Student: The starting design is a 65-residue minibinder: SREELIRMYEDWKEESLRKIREARERGIKVGDVAAQVEAFIRLIKSLIERGEDESARRYLEAAAQ

Its target is a putative monooxygenase from Streptomycetaceae: MSEVTVVGRVVAKAGKEAELAQLLQAVIEPTRNEEGSLHYSIQQSIETPEEFIAIERWRHTEDLQRHFRSAHSQHLAAAVESLLAEPIKITTYRELTCGESPHEGDR

How does the binder sit on it?

Tutor: The predictions cannot place it with confidence. All the structures here, and all judgments of stronger, weaker or unchanged binding, are computed rather than measured. Each candidate carries swaps in the binder and is compared with the parent sequence, meaning the best design so far.

Student: Is the candidate with Q36R and A39I a gain or a loss for binding, in your view?

Tutor: A predicted loss. Both swaps lie in helix 2, one adding a positive charge and the other a branched hydrophobic side chain. Neither design has a reliable placement, so contacts cannot explain the drop. The starting design remains the parent sequence.

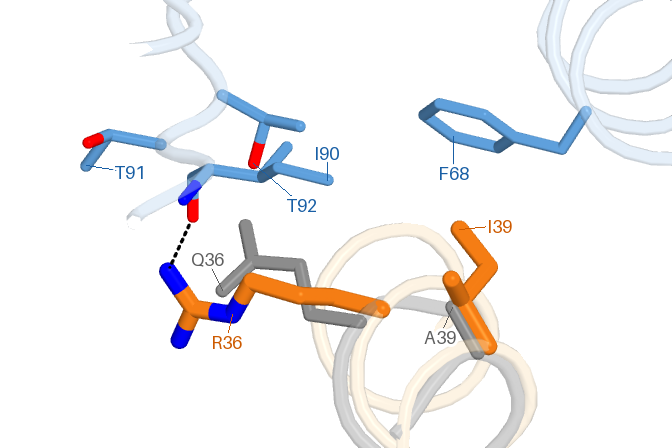
Q36R and A39I near target F68, I90, T91 and T92, with the old binder laid onto the new pose, old side chains gray, new ones orange and target residues blue. Only one of the repeated predictions is pictured each time, with dashes for its possible hydrogen bonds; the text follows the consensus of the predictions, so the two can differ.

Student: Does the candidate with K29V and F40T enhance binding?

Tutor: No, predicted binding is about the same. A loop loses a charge and helix 2 loses an aromatic ring, but the binder's position stays uncertain, so this says little about either site. Neither swap is kept.

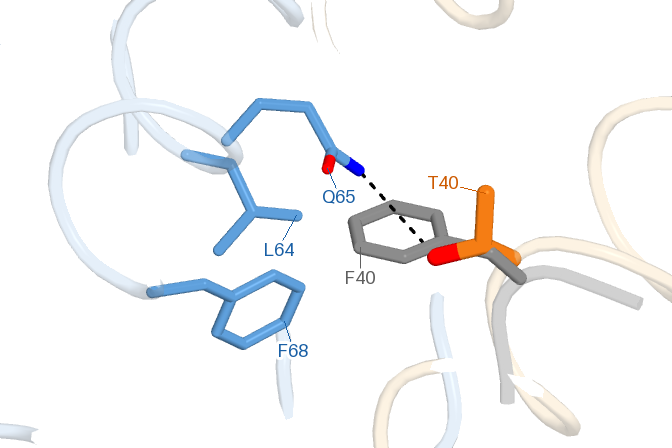
F40T with target L64, Q65 and F68.

Student: What's the verdict on K29R with Y59T?

Tutor: Very favourable: predicted binding improves greatly, and the binder now has a defined position. Its loop residue R29 rests against target E81. In helix 3, T59 packs against target T61 and hydrogen bonds to both that residue and the backbone of target E62. A short hydroxyl-bearing side chain may let the helices approach where tyrosine would not, though this pair of swaps cannot settle which one matters. The candidate becomes the parent sequence.

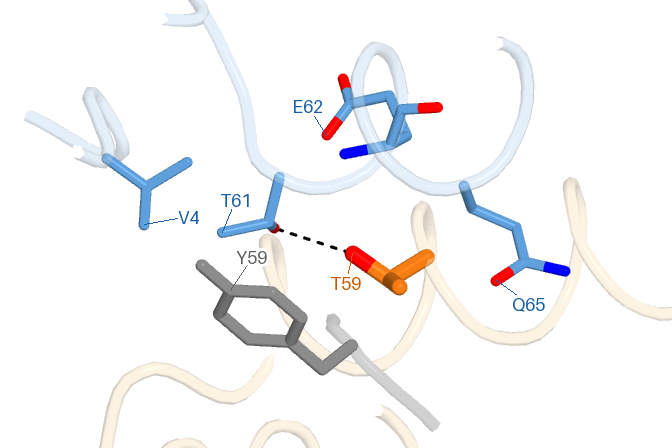
Y59T with target V4, T61, E62 and Q65.

Student: Would you call L43N with L47W a gain or a loss?

Tutor: A large predicted loss. In helix 2 of the parent sequence, L43 lies against target T61 and T92, and L47 also meets T61. After the swaps, the binder can no longer be placed reliably. Leucine plausibly suits the methyl groups of these threonines, whereas asparagine is polar and tryptophan may be too bulky. Either swap could be responsible, and both leucines stay.

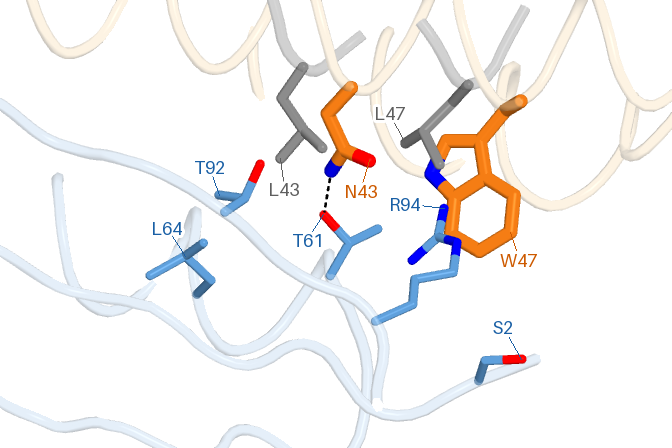
L43N and L47W with target T61, L64, T92 and R94.

Student: Does R29T with F40L enhance binding?

Tutor: No, computed binding is essentially unaltered. Binder T29 still touches target E81. Binder F40 contacts target L64, Q65 and F68, while the smaller leucine keeps Q65 and F68. Elsewhere, binder Q36 leaves target I90, but binder T59 gains packing with target E62, and the backbone of binder A62 hydrogen bonds to target Q65. These changes may offset each other. The parent sequence stands.

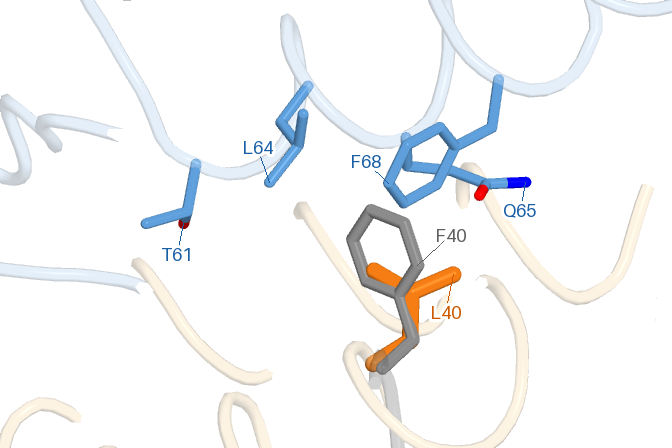
F40L with target T61, L64, Q65 and F68.

Student: What's the verdict on L43V?

Tutor: Unfavourable, with weaker predicted binding. Valine still meets target T61 and T92, but it is shorter and less suited to a helix. Binder A35 and R50 gain packing with target I90 and R94 respectively, while the backbone of binder A63 loses its hydrogen bond to target R69. Perhaps the binder shifts to make up for the shorter reach. L43 stays.

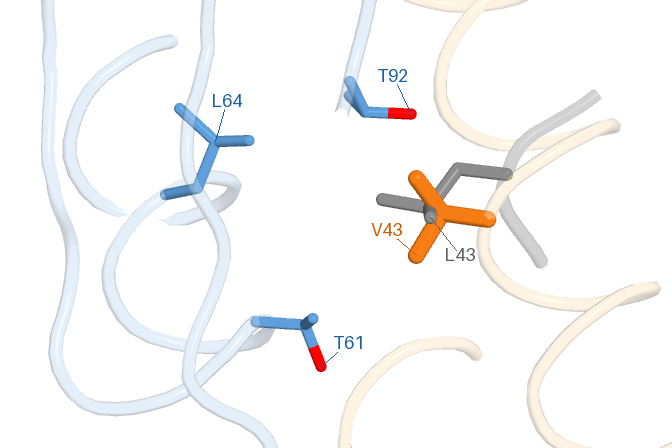
L43V with target T61, L64 and T92.

Student: Is D32F with A62V a gain or a loss?

Tutor: A predicted gain. Near the start of helix 2, D32 touches only target I88. F32 reaches target A77, V80 and I88, and its backbone hydrogen bonds to target E81. A ring should suit that hydrophobic patch better than a carboxylate does. In helix 3, V62 keeps alanine's contact with target Q65, and adds packing with target R66 and a backbone hydrogen bond to target R69. Either swap may contribute, and both enter the parent sequence.

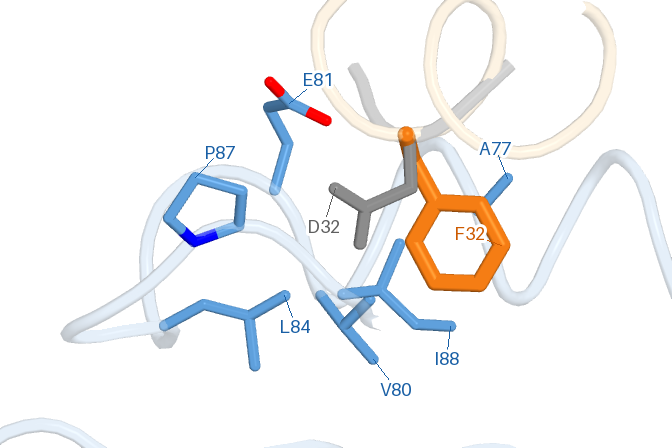
D32F with target A77, V80, E81 and I88.

Student: Does A64L enhance binding to the target?

Tutor: Yes, it is predicted to. Yet neither alanine nor leucine at this helix 3 position makes a lasting contact with the target, so the interface offers no explanation. Leucine might help the binder's own packing, but that is conjecture. The swap is carried forward.

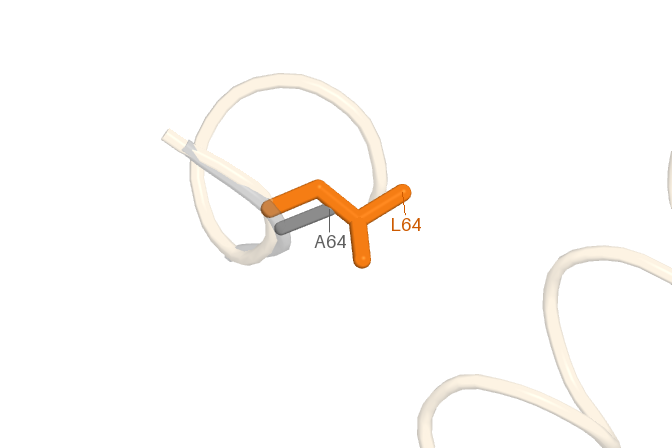
A64L, with no target residue close enough to be drawn.

Student: And the verdict on F40W?

Tutor: Strongly unfavourable, with much weaker modelled binding. Tryptophan keeps the contacts with target L64, Q65 and F68, and even adds a hydrogen bond to that glutamine. Some packing appears elsewhere too, but binder L43 loses target T61, and binder R29 comes near the similarly charged target K13. The larger ring may push the helix out of its seat, at a cost the new contacts cannot repay. The parent sequence keeps F40.

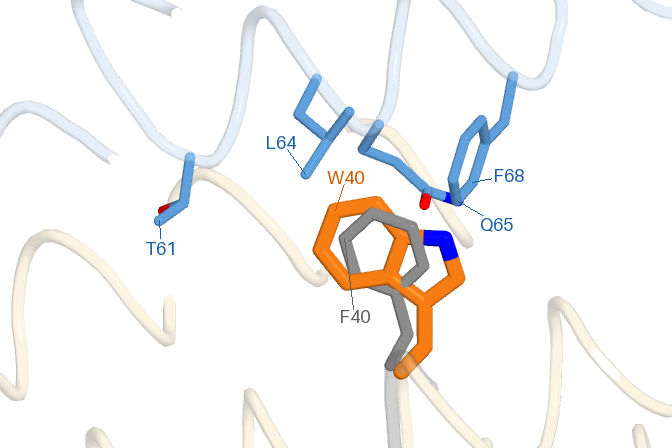
F40W with target T61, L64, Q65 and F68.

Student: Do you see E52N with A63L as a gain or a loss?

Tutor: A large loss, by the predictions. Binder E52, in the loop between helices 2 and 3, forms a salt bridge with target R94, whereas neutral asparagine holds no steady contact. Binder position 63 touches target Q65 as either alanine or leucine. The missing charge pair is a plausible cause, but crowding by leucine cannot be excluded. Both swaps are dropped.

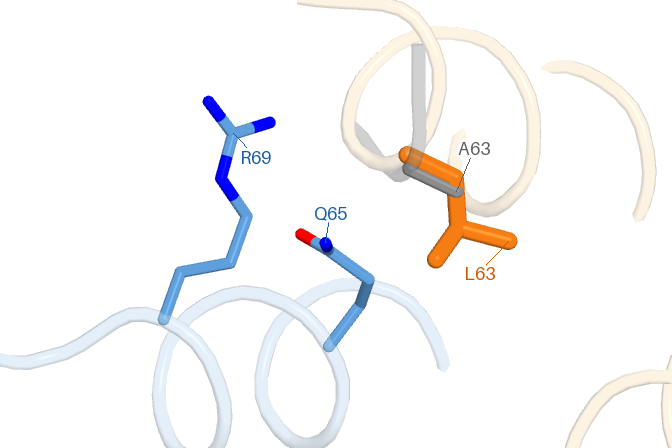
A63L with target Q65 and R69.

Student: Does the candidate with G31Y and L47S enhance binding?

Tutor: No, it reduces predicted binding. Tyrosine retains glycine's backbone hydrogen bond to target E81 and adds contacts with target L84, E86 and P87. Nearby, binder R29 bonds to the backbone of target L84 but also approaches the positive target K13. Farther along helix 2, serine gives up leucine's contact with target T61. That loss or the repulsion may outweigh the additions, though the swaps are not separated. Neither is kept.

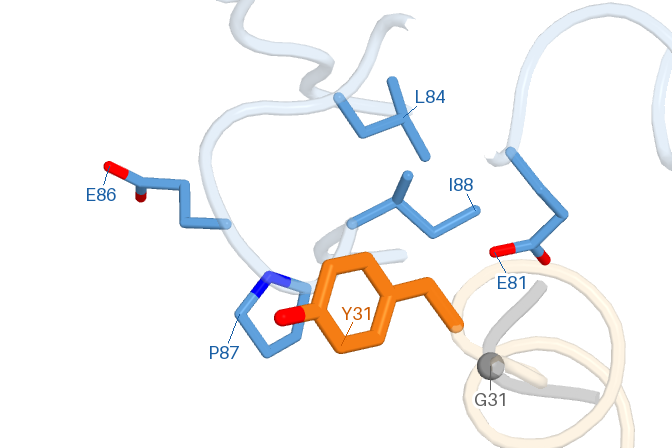
G31Y with target E81, L84, E86 and P87.

Student: What's the verdict on R29K?

Tutor: Neutral, with computed binding about unchanged. In this parent sequence, R29 lies against target E81 and hydrogen bonds to its backbone. Lysine keeps the packing and positive charge without that bond, which therefore seems dispensable. This also suggests that Y59T drove the earlier large gain, although the surrounding sequence now differs. R29 stays.

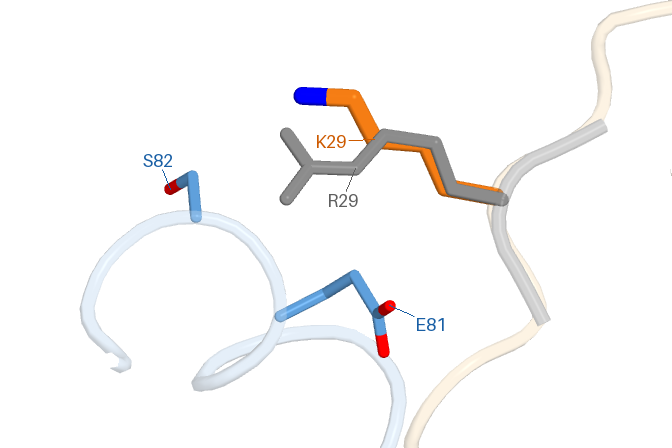
R29K with target E81 and S82.

Student: Is Q36M a gain or a loss?

Tutor: Seemingly neither; the prediction is a wash. Binder Q36 touches target F68, and methionine reaches target I90 as well. A nonpolar side chain looks suited to those neighbours, but the cost of ordering a flexible methionine may cancel the benefit. The parent sequence is unchanged.

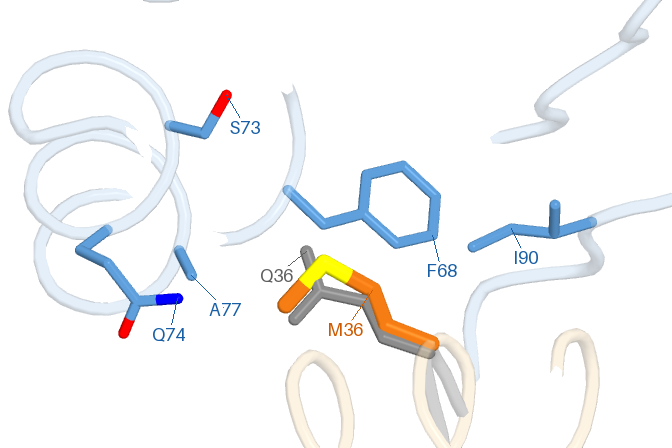
Q36M with target F68, S73, Q74, A77 and I90.

Student: Does R58Y with T59K enhance binding?

Tutor: No, expected binding falls sharply. Binder R58 forms a salt bridge with target E62; tyrosine touches target M1 and E62 but has no charge to pair. Lysine at 59 still meets target T61, but loses threonine's hydrogen bonds to it and to the E62 backbone. Helix 2 contacts also shift: F32 trades target V80 and E81 for F68 and S73, and L43 leaves target T61. Moving the positive charge along by a residue apparently cannot replace those precise polar contacts. Both swaps are dropped.

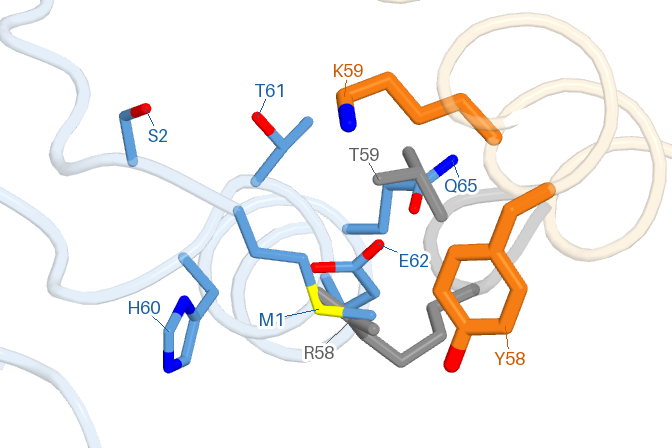
R58Y and T59K with target M1, T61, E62 and Q65.

Student: What's the verdict on Q36I with F40M?

Tutor: Favourable: predicted binding improves. Isoleucine keeps glutamine's contact with target F68 and adds target I90. Methionine covers target L64, Q65 and F68, as phenylalanine does, and binder T59 now reaches target Q65. Since Q36M also reaches I90 without benefit, that contact alone is an unlikely explanation. Isoleucine's firmer shape, methionine's adaptability at 40, or both may improve the fit. This becomes the parent sequence.

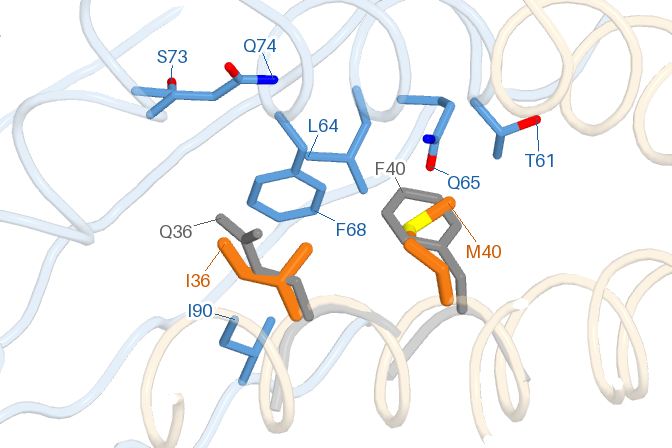
Q36I and F40M with target L64, Q65, F68 and I90.

Student: Is R50I with A63V a gain or a loss?

Tutor: A predicted loss. Binder R50, in helix 2, sits near target R94, so isoleucine removes a possible repulsion, though it only grazes that residue. Valine at 63 keeps alanine's contact with target Q65 and adds packing with target R69. However, the backbones of binder residues 62, 63 and 65 all lose their hydrogen bonds to R69. The added bulk may displace that arginine from the helix end, but R50I could share the blame. Neither swap is kept.

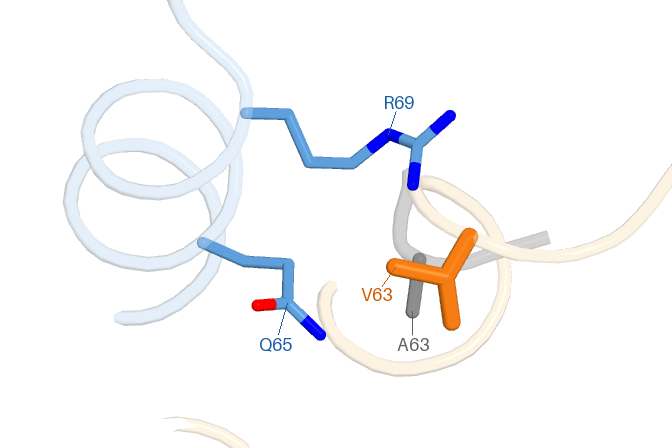
A63V with target Q65 and R69.

Student: Which design comes out best overall?

Tutor: The one carrying K29R, D32F, Q36I, F40M, Y59T, A62V and A64L. It has a confidently modelled interface and far better predicted binding than the start: SREELIRMYEDWKEESLRKIREARERGIRVGFVAAIVEAMIRLIKSLIERGEDESARRTLEVALQ

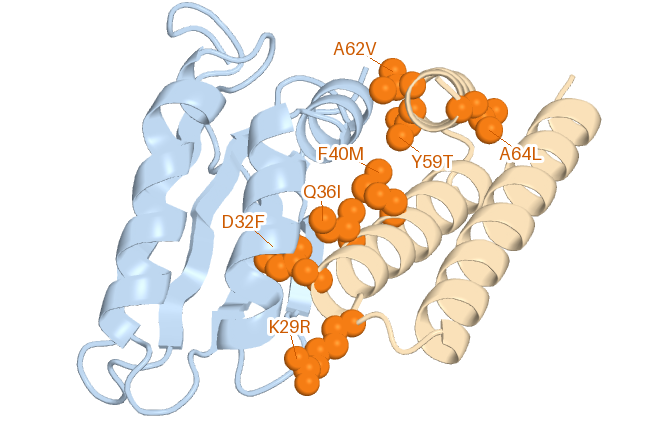
The whole final complex, with the target pale blue, the binder pale orange and side chains that differ from the start as orange spheres.

Student: So what does this target want from a binder?

Tutor: The predictions favor a well-fitted hydrophobic face on helix 2. Binder F32 covers target A77, V80 and I88; I36 meets target F68 and I90; and M40 lies across target L64, Q65 and F68. Leucines at 43 and 47 rest on target T61, with L43 also reaching target T92.

They also favor specific polar partners: binder E52 for target R94, R58 for target E62, and a small, hydrogen-bonding T59 for target T61 and E62. At the end of helix 3, V62 and a small A63 leave the backbone available to target R69. Leucine is favored at binder position 64 without a steady target contact, while position 29 appears tolerant.

The clearest things to avoid are tryptophan at binder position 40 and valine at 43. Paired swaps also argue, less directly, against replacing L47, enlarging A63, or giving up the salt bridges and T59's hydrogen bonds. In these predictions, extra contacts tend not to pay when they disturb the ones already in place.